# Minibinder mutants against UPF0102 protein Dace_0903

The target was the bacterial UPF0102 protein Dace_0903.

Target sequence: MTQQRLTLGRWGEQQAADYLRRRLYRIVTCNYRCHYGEIDLIVRRGKTLAFVEVKTRKSRCYGTPQEAVTPRKQQQIIATAQHYLTTQQPSTQTVRFDVIAINVDGDKTQINHIVDAFELH

Starting binder: HPRRTAEELEQSPDPEMRRLVRILRRLLRRAKRGELSQSIHFQIQYIISLAQDGAPASEIRRLVRRLRAQI

Predicted starting complex, target first:
């Protein structure tokens, strides 16, 4: 029954959310969208607000680095985050852009949290 | 239509736009010195980019007002 199954991407986002909760992050928003793009997770811990891109792969994916986010995607995420910050005006001191890379190999799941994966210059 | 530079905006024929851009650039300098939160820093950059993309002075004024209320 497909109603009980998650797509790989949605499953990966749930795994990333659970991983972050175990590290005392609070999930502020999932799947934030605006006309510039979308952000998979917006999370907070203390005075830090992190915008998180979740990348999930089965087995070994060759070609591009698993953790890399293209410059175009980085620009879309940054613009979407700026829209969020300007419209929601959260109380925060530090803003961060993270990647959570999830590799699924059979029964094994490996989660790599890349803090400060890219920055606005 | 190419984006305006911040210098071109400071020379805008619209005096309100000139004033708003000067405010934003002063705030950006404070943010770069670490005197403002990173959230405020990101918002300043966004508002400047909207002005560079041709947003009207009335929209920039509204955003600057909301920004300054956070400071």
């Amino acid at each position: 029954m497909t109603q009980q199954r998650l797509t790989l991407g949605r499953w990966g986002e749930q795994q990333a959310a659970d991983y972050l909760r175990r590290r005392l992050y609070r999930i502020v928003t999932c799947n934030y969208r605006c006309h510039y793009g979308e952000i998979d997770l917006i999370v907070r811990r203390g005075k830090t607000l992190a915008f998180v891109e979740v990348k999930t792969r089965k087995s070994r994916c060759y070609g591009t680095p698993q953790e890399a986010v293209t410059p175009r995607k980085q620009q879309q995420i940054i613009a979407t985050a700026q829209h969020y910050l300007t419209t929601q005006q959260p109380s925060t001191q530090t803003v961060r852009f993270d990647v959570i890379a999830i590799n699924v190999d059979g029964d094994k799941t490996q989660i790599n949290h890349i803090v400060d994966a890219f920055e606005l210059h | 239509h190419p984006r305006r530079t911040a210098e071109e905006l400071e020379q805008s024929p619209d005096p309100e736009m000139r004033r708003l851009v000067r405010i934003l650039r002063r705030l950006l300098r404070r943010a770069k010195r670490g005197e403002l939160s990173q959230s405020i820093h990101f918002q300043i950059q966004y508002i400047i980019s909207l002005a560079q993309d041709g947003a009207p002075a009335s929209e920039i004024r509204r955003l600057v007002r909301r920004l300054r209320a956070q400071i």

No binder here was made or tested, and all structures and binding effects are computed predictions.

Mutant 1. The takeaway for Q38L was that predicted binding deteriorated sharply. Gln38, in binder helix 3, had hydrogen-bonded to the backbone of target Gln93 and Val95 and rested against Thr94 and Val95. Leucine gave no reliable placement, perhaps because these exposed backbone groups favor a polar neighbor.

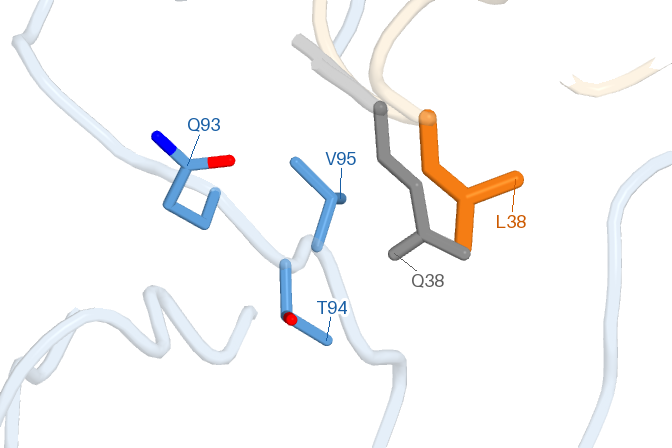
Q38L near target Gln93, Thr94 and Val95, with the old side chain gray, the new one orange and target residues blue. In every panel, a dashed line is a polar contact in that particular model; the text counts only contacts that most of the models share.

Mutant 2. In the calculations, S39N/F42M appeared to boost binding. In helix 3, Ser39 had only grazed the target, whereas Asn39 hydrogen-bonded to the backbone of target Pro90 and Thr92. Flexible Met42 kept phenylalanine's contacts with target Gln82, Leu85, Val95, Phe97 and Leu120, and added Ala81. Binder Gln45 gained a hydrogen bond, while Gln38 and Arg66 each lost one. Neither mutation was tried alone, and both were carried forward.

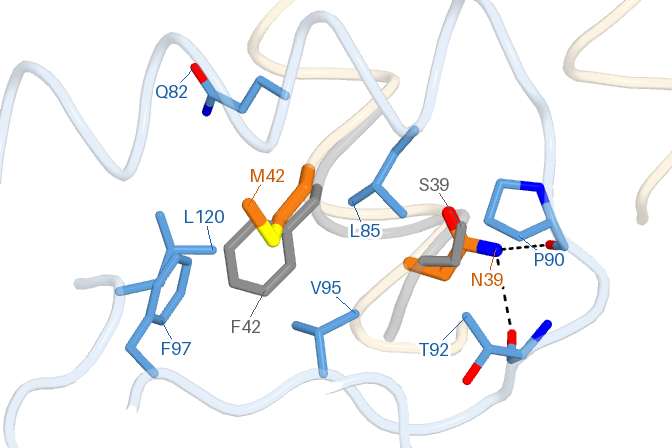
S39N/F42M near target Leu85, Pro90, Thr92 and Phe97.

Mutant 3. Model output for Q38H/R66T indicated impaired binding relative to mutant 2, the best design so far. His38 made backbone hydrogen bonds with target Gln93 and Val95, but the shorter Thr66, in helix 4, lost arginine's hydrogen bond to target Gln89. Binder Met42 and Gln45 also lost contacts, so the cause remained unclear.

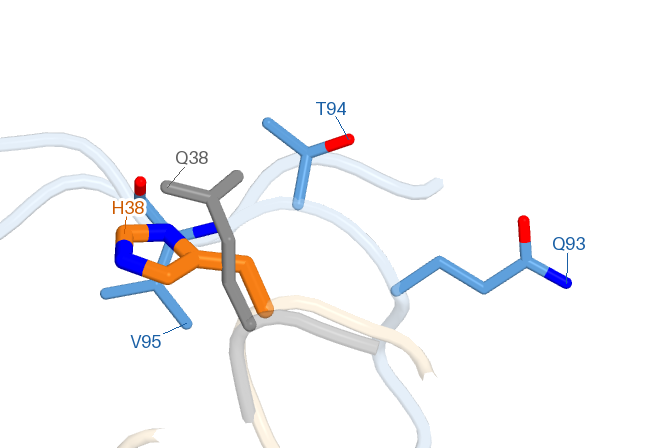
Q38H near target Gln93, Thr94 and Val95.

Mutant 4. Consider Q43L, which was predicted to worsen binding greatly. Gln43, in helix 3, had lain against Leu85 and Thr86 of the target helix, and with leucine the binder could not be placed with confidence. The site may need glutamine's polar tip as well as its carbon chain.

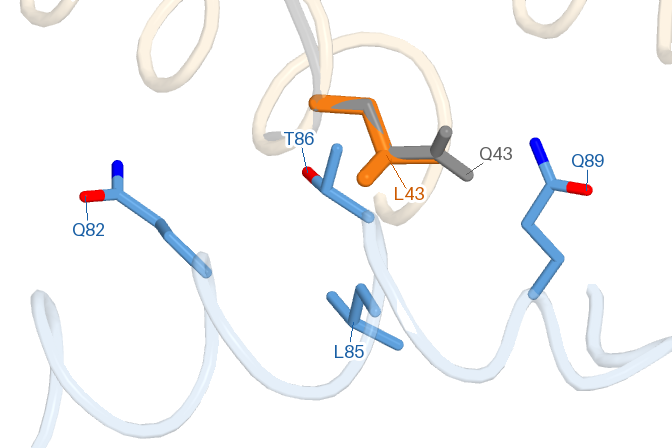
Q43L, overlaid on the earlier pose, near target Leu85, Thr86 and Gln89.

Mutant 5. For Q38T/N39S, the takeaway was that predicted binding held steady. Thr38 touched target Val95 as glutamine had, while Ser39 gave up the hydrogen bonds to target Pro90 and Thr92. Those bonds seemed dispensable here, unless threonine compensated. The pair was not kept.

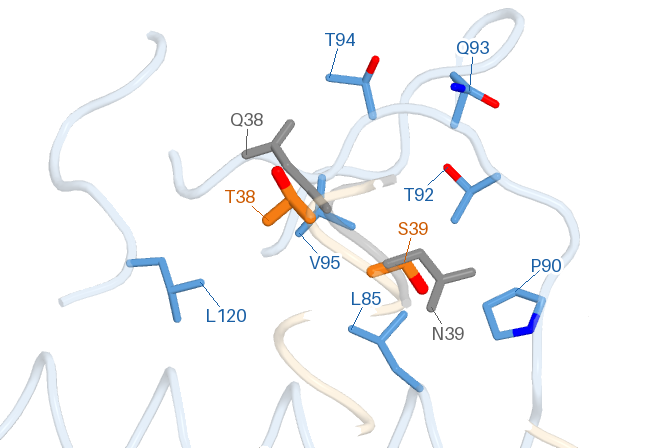
Q38T/N39S near target Pro90, Thr92 and Val95.

Mutant 6. As modelled, Q43M/R66A appeared to compromise binding severely, leaving no dependable pose. Methionine removed the amide beside target Leu85 and Thr86, and alanine removed the side chain that had hydrogen-bonded to target Gln89. Either loss could have been responsible.

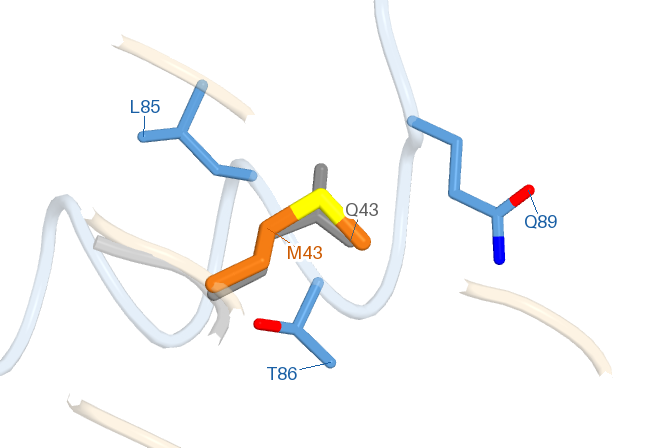
Q43M near target Leu85, Thr86 and Gln89.

Mutant 7. For L63F/R66Q, the model gave essentially unaltered binding. In helix 4, the larger Phe63 settled against target Thr86, which leucine had only brushed. Gln66 lost the hydrogen bond to target Gln89, and binder Gln70 also lost touch with that residue. The new packing may have offset these losses, and mutant 2 remained the best design so far.

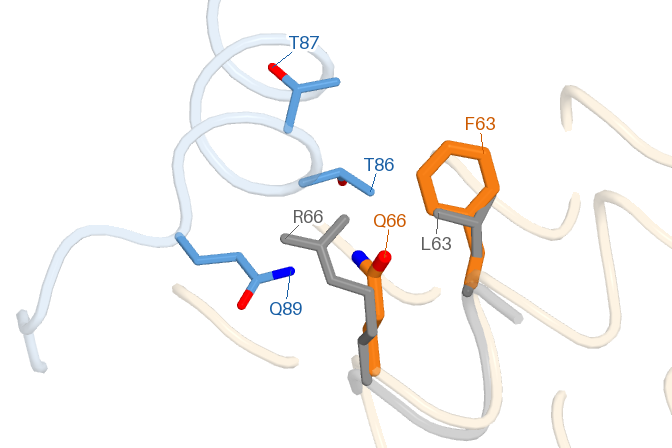
L63F/R66Q near target Thr86, Thr87 and Gln89.

Mutant 8. Next came N39F/Q70T, which was expected to bind much worse. A bulky ring replaced the amide that had bonded to the backbone of target Pro90 and Thr92, and a short side chain replaced the helix 4 glutamine touching target Gln89. Crowding at the target loop was plausible, but no trustworthy pose emerged to show it.

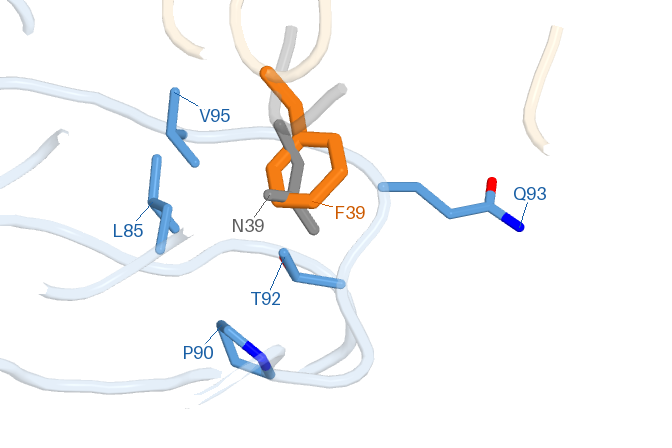
N39F near target Pro90, Thr92 and Gln93.

Mutant 9. The takeaway for Q70R was that predicted binding improved greatly. Gln70 had merely leaned on target Gln89, whereas Arg70 hydrogen-bonded to it and to the backbone of target Pro90. Binder residues 38 and 39 also gained backbone hydrogen bonds with target Gln93. Arginine's reach and multiple hydrogen-bond donors probably helped secure this loop. This became the best design so far.

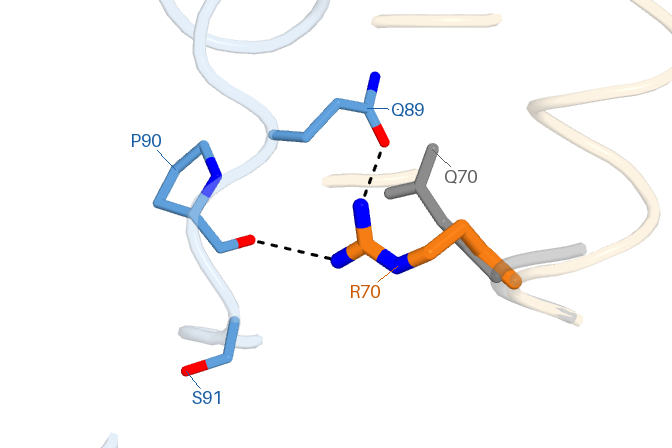
Q70R near target Gln89, Pro90 and Ser91.

Mutant 10. In the calculations, R4M appeared to be neutral. Neither arginine nor methionine made lasting contact with the target from this loop near the binder's N-terminus, which likely explained the indifference. The mutation was not kept.

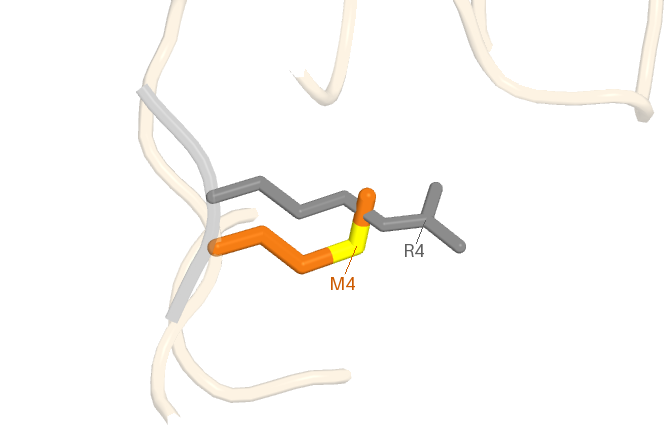
R4M, with no target residue close enough to be drawn.

Mutant 11. Model output for M42V indicated heavily impaired binding and no credible pose. Met42 had covered a largely hydrophobic patch formed by target Ala81, Gln82, Leu85, Val95, Phe97 and Leu120. Valine is also hydrophobic, but was probably too short to span it, and its branching suits helices poorly.

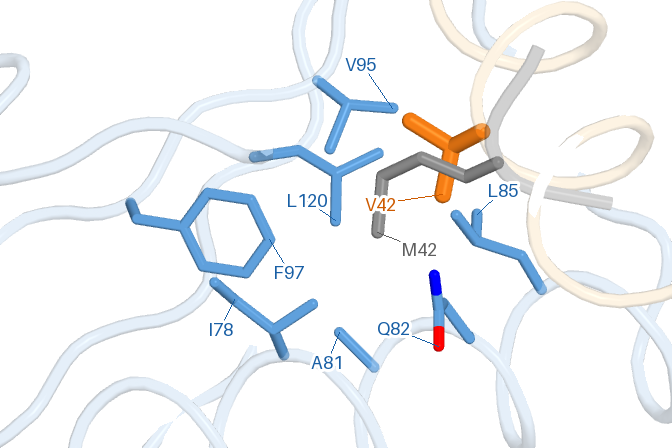
M42V near target Ala81, Leu85, Val95, Phe97 and Leu120.

Mutant 12. Consider Q43D/R70Q, which was predicted to weaken binding greatly and could not be placed reliably. Binder Gln43 and Arg70 had both been hydrogen-bonding to target Gln89. Reverting position 70 undid the mutation that had helped in mutant 9, so any separate cost of the short, charged Asp43 was unknown.

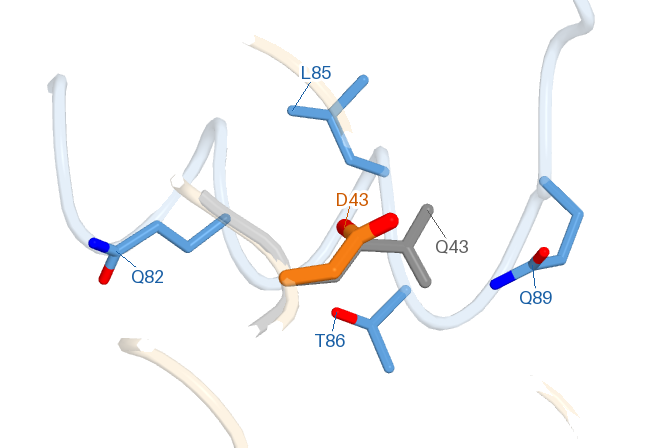
Q43D, overlaid on the earlier pose, near target Leu85, Thr86 and Gln89.

Mutant 13. For Q38L/Y46H, the takeaway was that predicted binding fell steeply. Leu38 touched target Val95 and Leu120 but lost the backbone hydrogen bonds to Gln93 and Val95. His46, in helix 3, kept tyrosine's contacts with target Tyr36, Gln82, His83 and Thr86. Together with mutant 1, this pointed toward leucine, without clearing histidine.

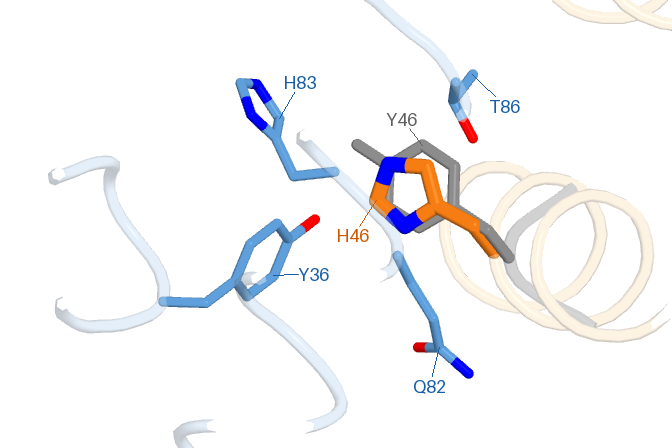
Y46H near target Tyr36, Gln82, His83 and Thr86.

Mutant 14. As modelled, N39S/M42L appeared to compromise binding badly. Ser39 kept the backbone bond with target Gln93 but lost those to Pro90 and Thr92. Leu42 missed target Ala81 and Phe97, and binder Arg66 lost its bond to target Thr86. Since serine had been tolerated in mutant 5, leucine's shorter reach was the likelier cause, although the background differed.

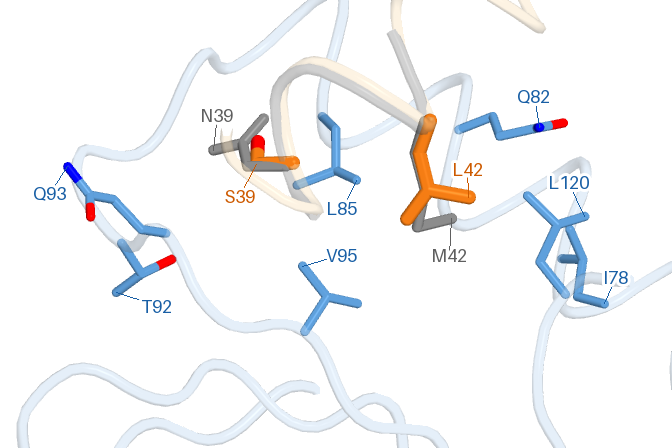
N39S/M42L near target Leu85, Thr92, Gln93 and Val95.

Mutant 15. For Q43N/Y46M, the model gave strongly impaired binding and no convincing placement. Asparagine kept the amide but may have fallen short of target Gln89. Methionine removed the ring that had lain against target Tyr36, Gln82, His83 and Thr86. The two effects could not be separated.

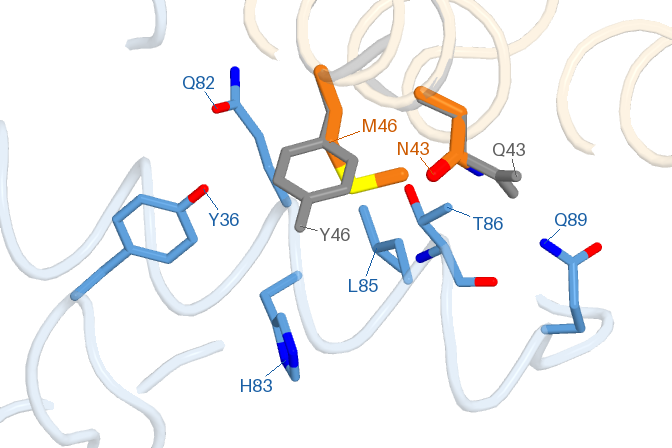
Q43N/Y46M, overlaid on the earlier pose, near target Tyr36, His83, Thr86 and Gln89.

Mutant 16. Next came R66E, which was expected to bind far worse. Arg66 had hydrogen-bonded to the backbone of target Thr86 and rested on Gln89, while Glu66 made no lasting contact. Glutamate is shorter and negatively charged, and cannot donate a hydrogen bond to a backbone carbonyl, which probably accounted for the loss.

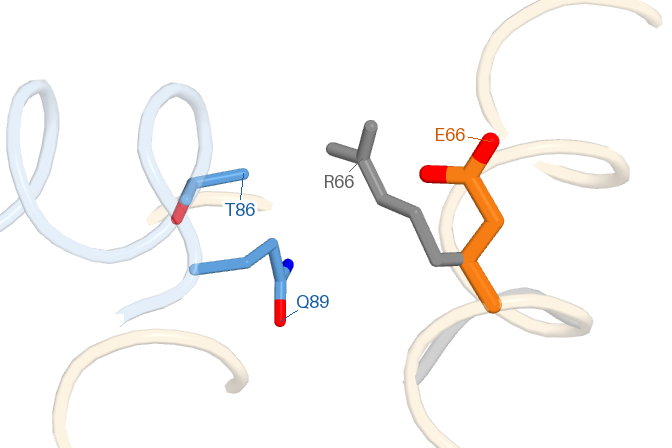
R66E near target Thr86 and Gln89.

Mutant 17. The takeaway for Q38S/S49N was that predicted binding improved. Ser38 gave up packing on target Thr94 and Val95, but kept the hydrogen bonds and added another to the Gln93 backbone. Asn49, in helix 3, grazed target Gln82, where serine had made no steady contact. Binder Met42 lost contact with target Val95, and binder Gln45 lost its bond to target Gln82. A small hydroxyl may suit the target backbone, though neither mutation was isolated. Both were carried forward.

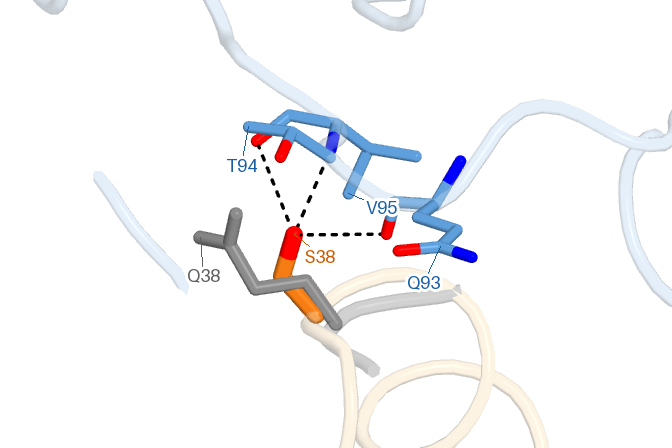
Q38S near target Gln93, Thr94 and Val95.

Mutant 18. In the calculations, R66N appeared to compromise binding relative to mutant 17. Asn66 lost arginine's contacts with target Thr86 and Gln89, and binder Gln43 also slipped off Thr86. New contacts from binder Met42 and Arg70 evidently did not compensate. Asparagine can donate hydrogen bonds, but was probably too short here.

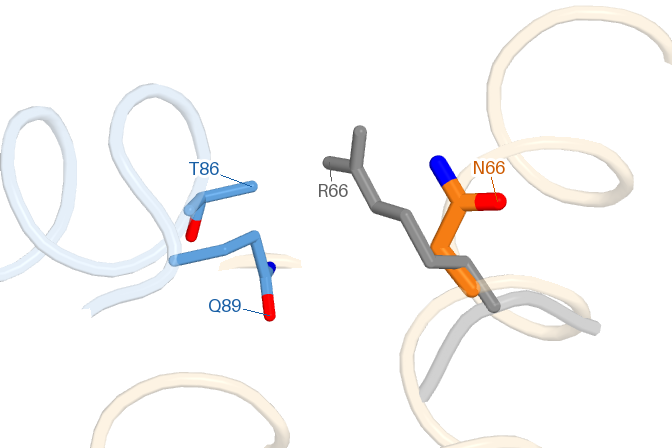
R66N near target Thr86 and Gln89.

The best design overall was mutant 17, carrying Q38S/S39N/F42M/S49N/Q70R. It had a confidently modelled interface and was predicted to bind far better than the starting binder.

Final binder: HPRRTAEELEQSPDPEMRRLVRILRRLLRRAKRGELSSNIHMQIQYIINLAQDGAPASEIRRLVRRLRARI

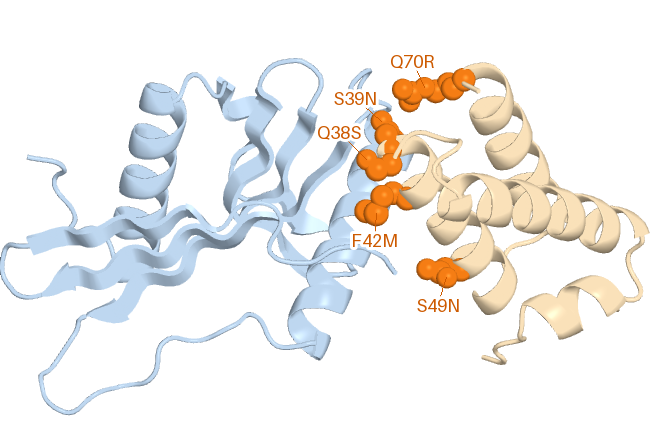
The final complex, with the target pale blue, the binder pale orange and side chains that differ from the start as orange spheres.

The predictions favored an interface carried by binder helices 3 and 4. At its hydrophobic center, they favored a long, flexible methionine at position 42, which in the final design reached target Ile78, Ala81, Gln82, Leu85, Phe97 and Leu120. Binder Gln43 and Tyr46 lay along the target helix, and every mutant replacing either was predicted to bind much worse, although Tyr46 was never changed alone.

Around that center, the predictions favored polar side chains. Ser38 and Asn39 hydrogen-bonded to the target backbone from Pro90 to Val95. Long donors suited positions 66 and 70, where arginines engaged target Thr86, Gln89 and Pro90, and Arg70 gave the clearest single gain. The predictions argued against leucine at 38 or 43, valine at 42, and glutamate or asparagine at 66. On the weaker evidence of paired mutations, they also disfavored leucine at 42 and phenylalanine at 39.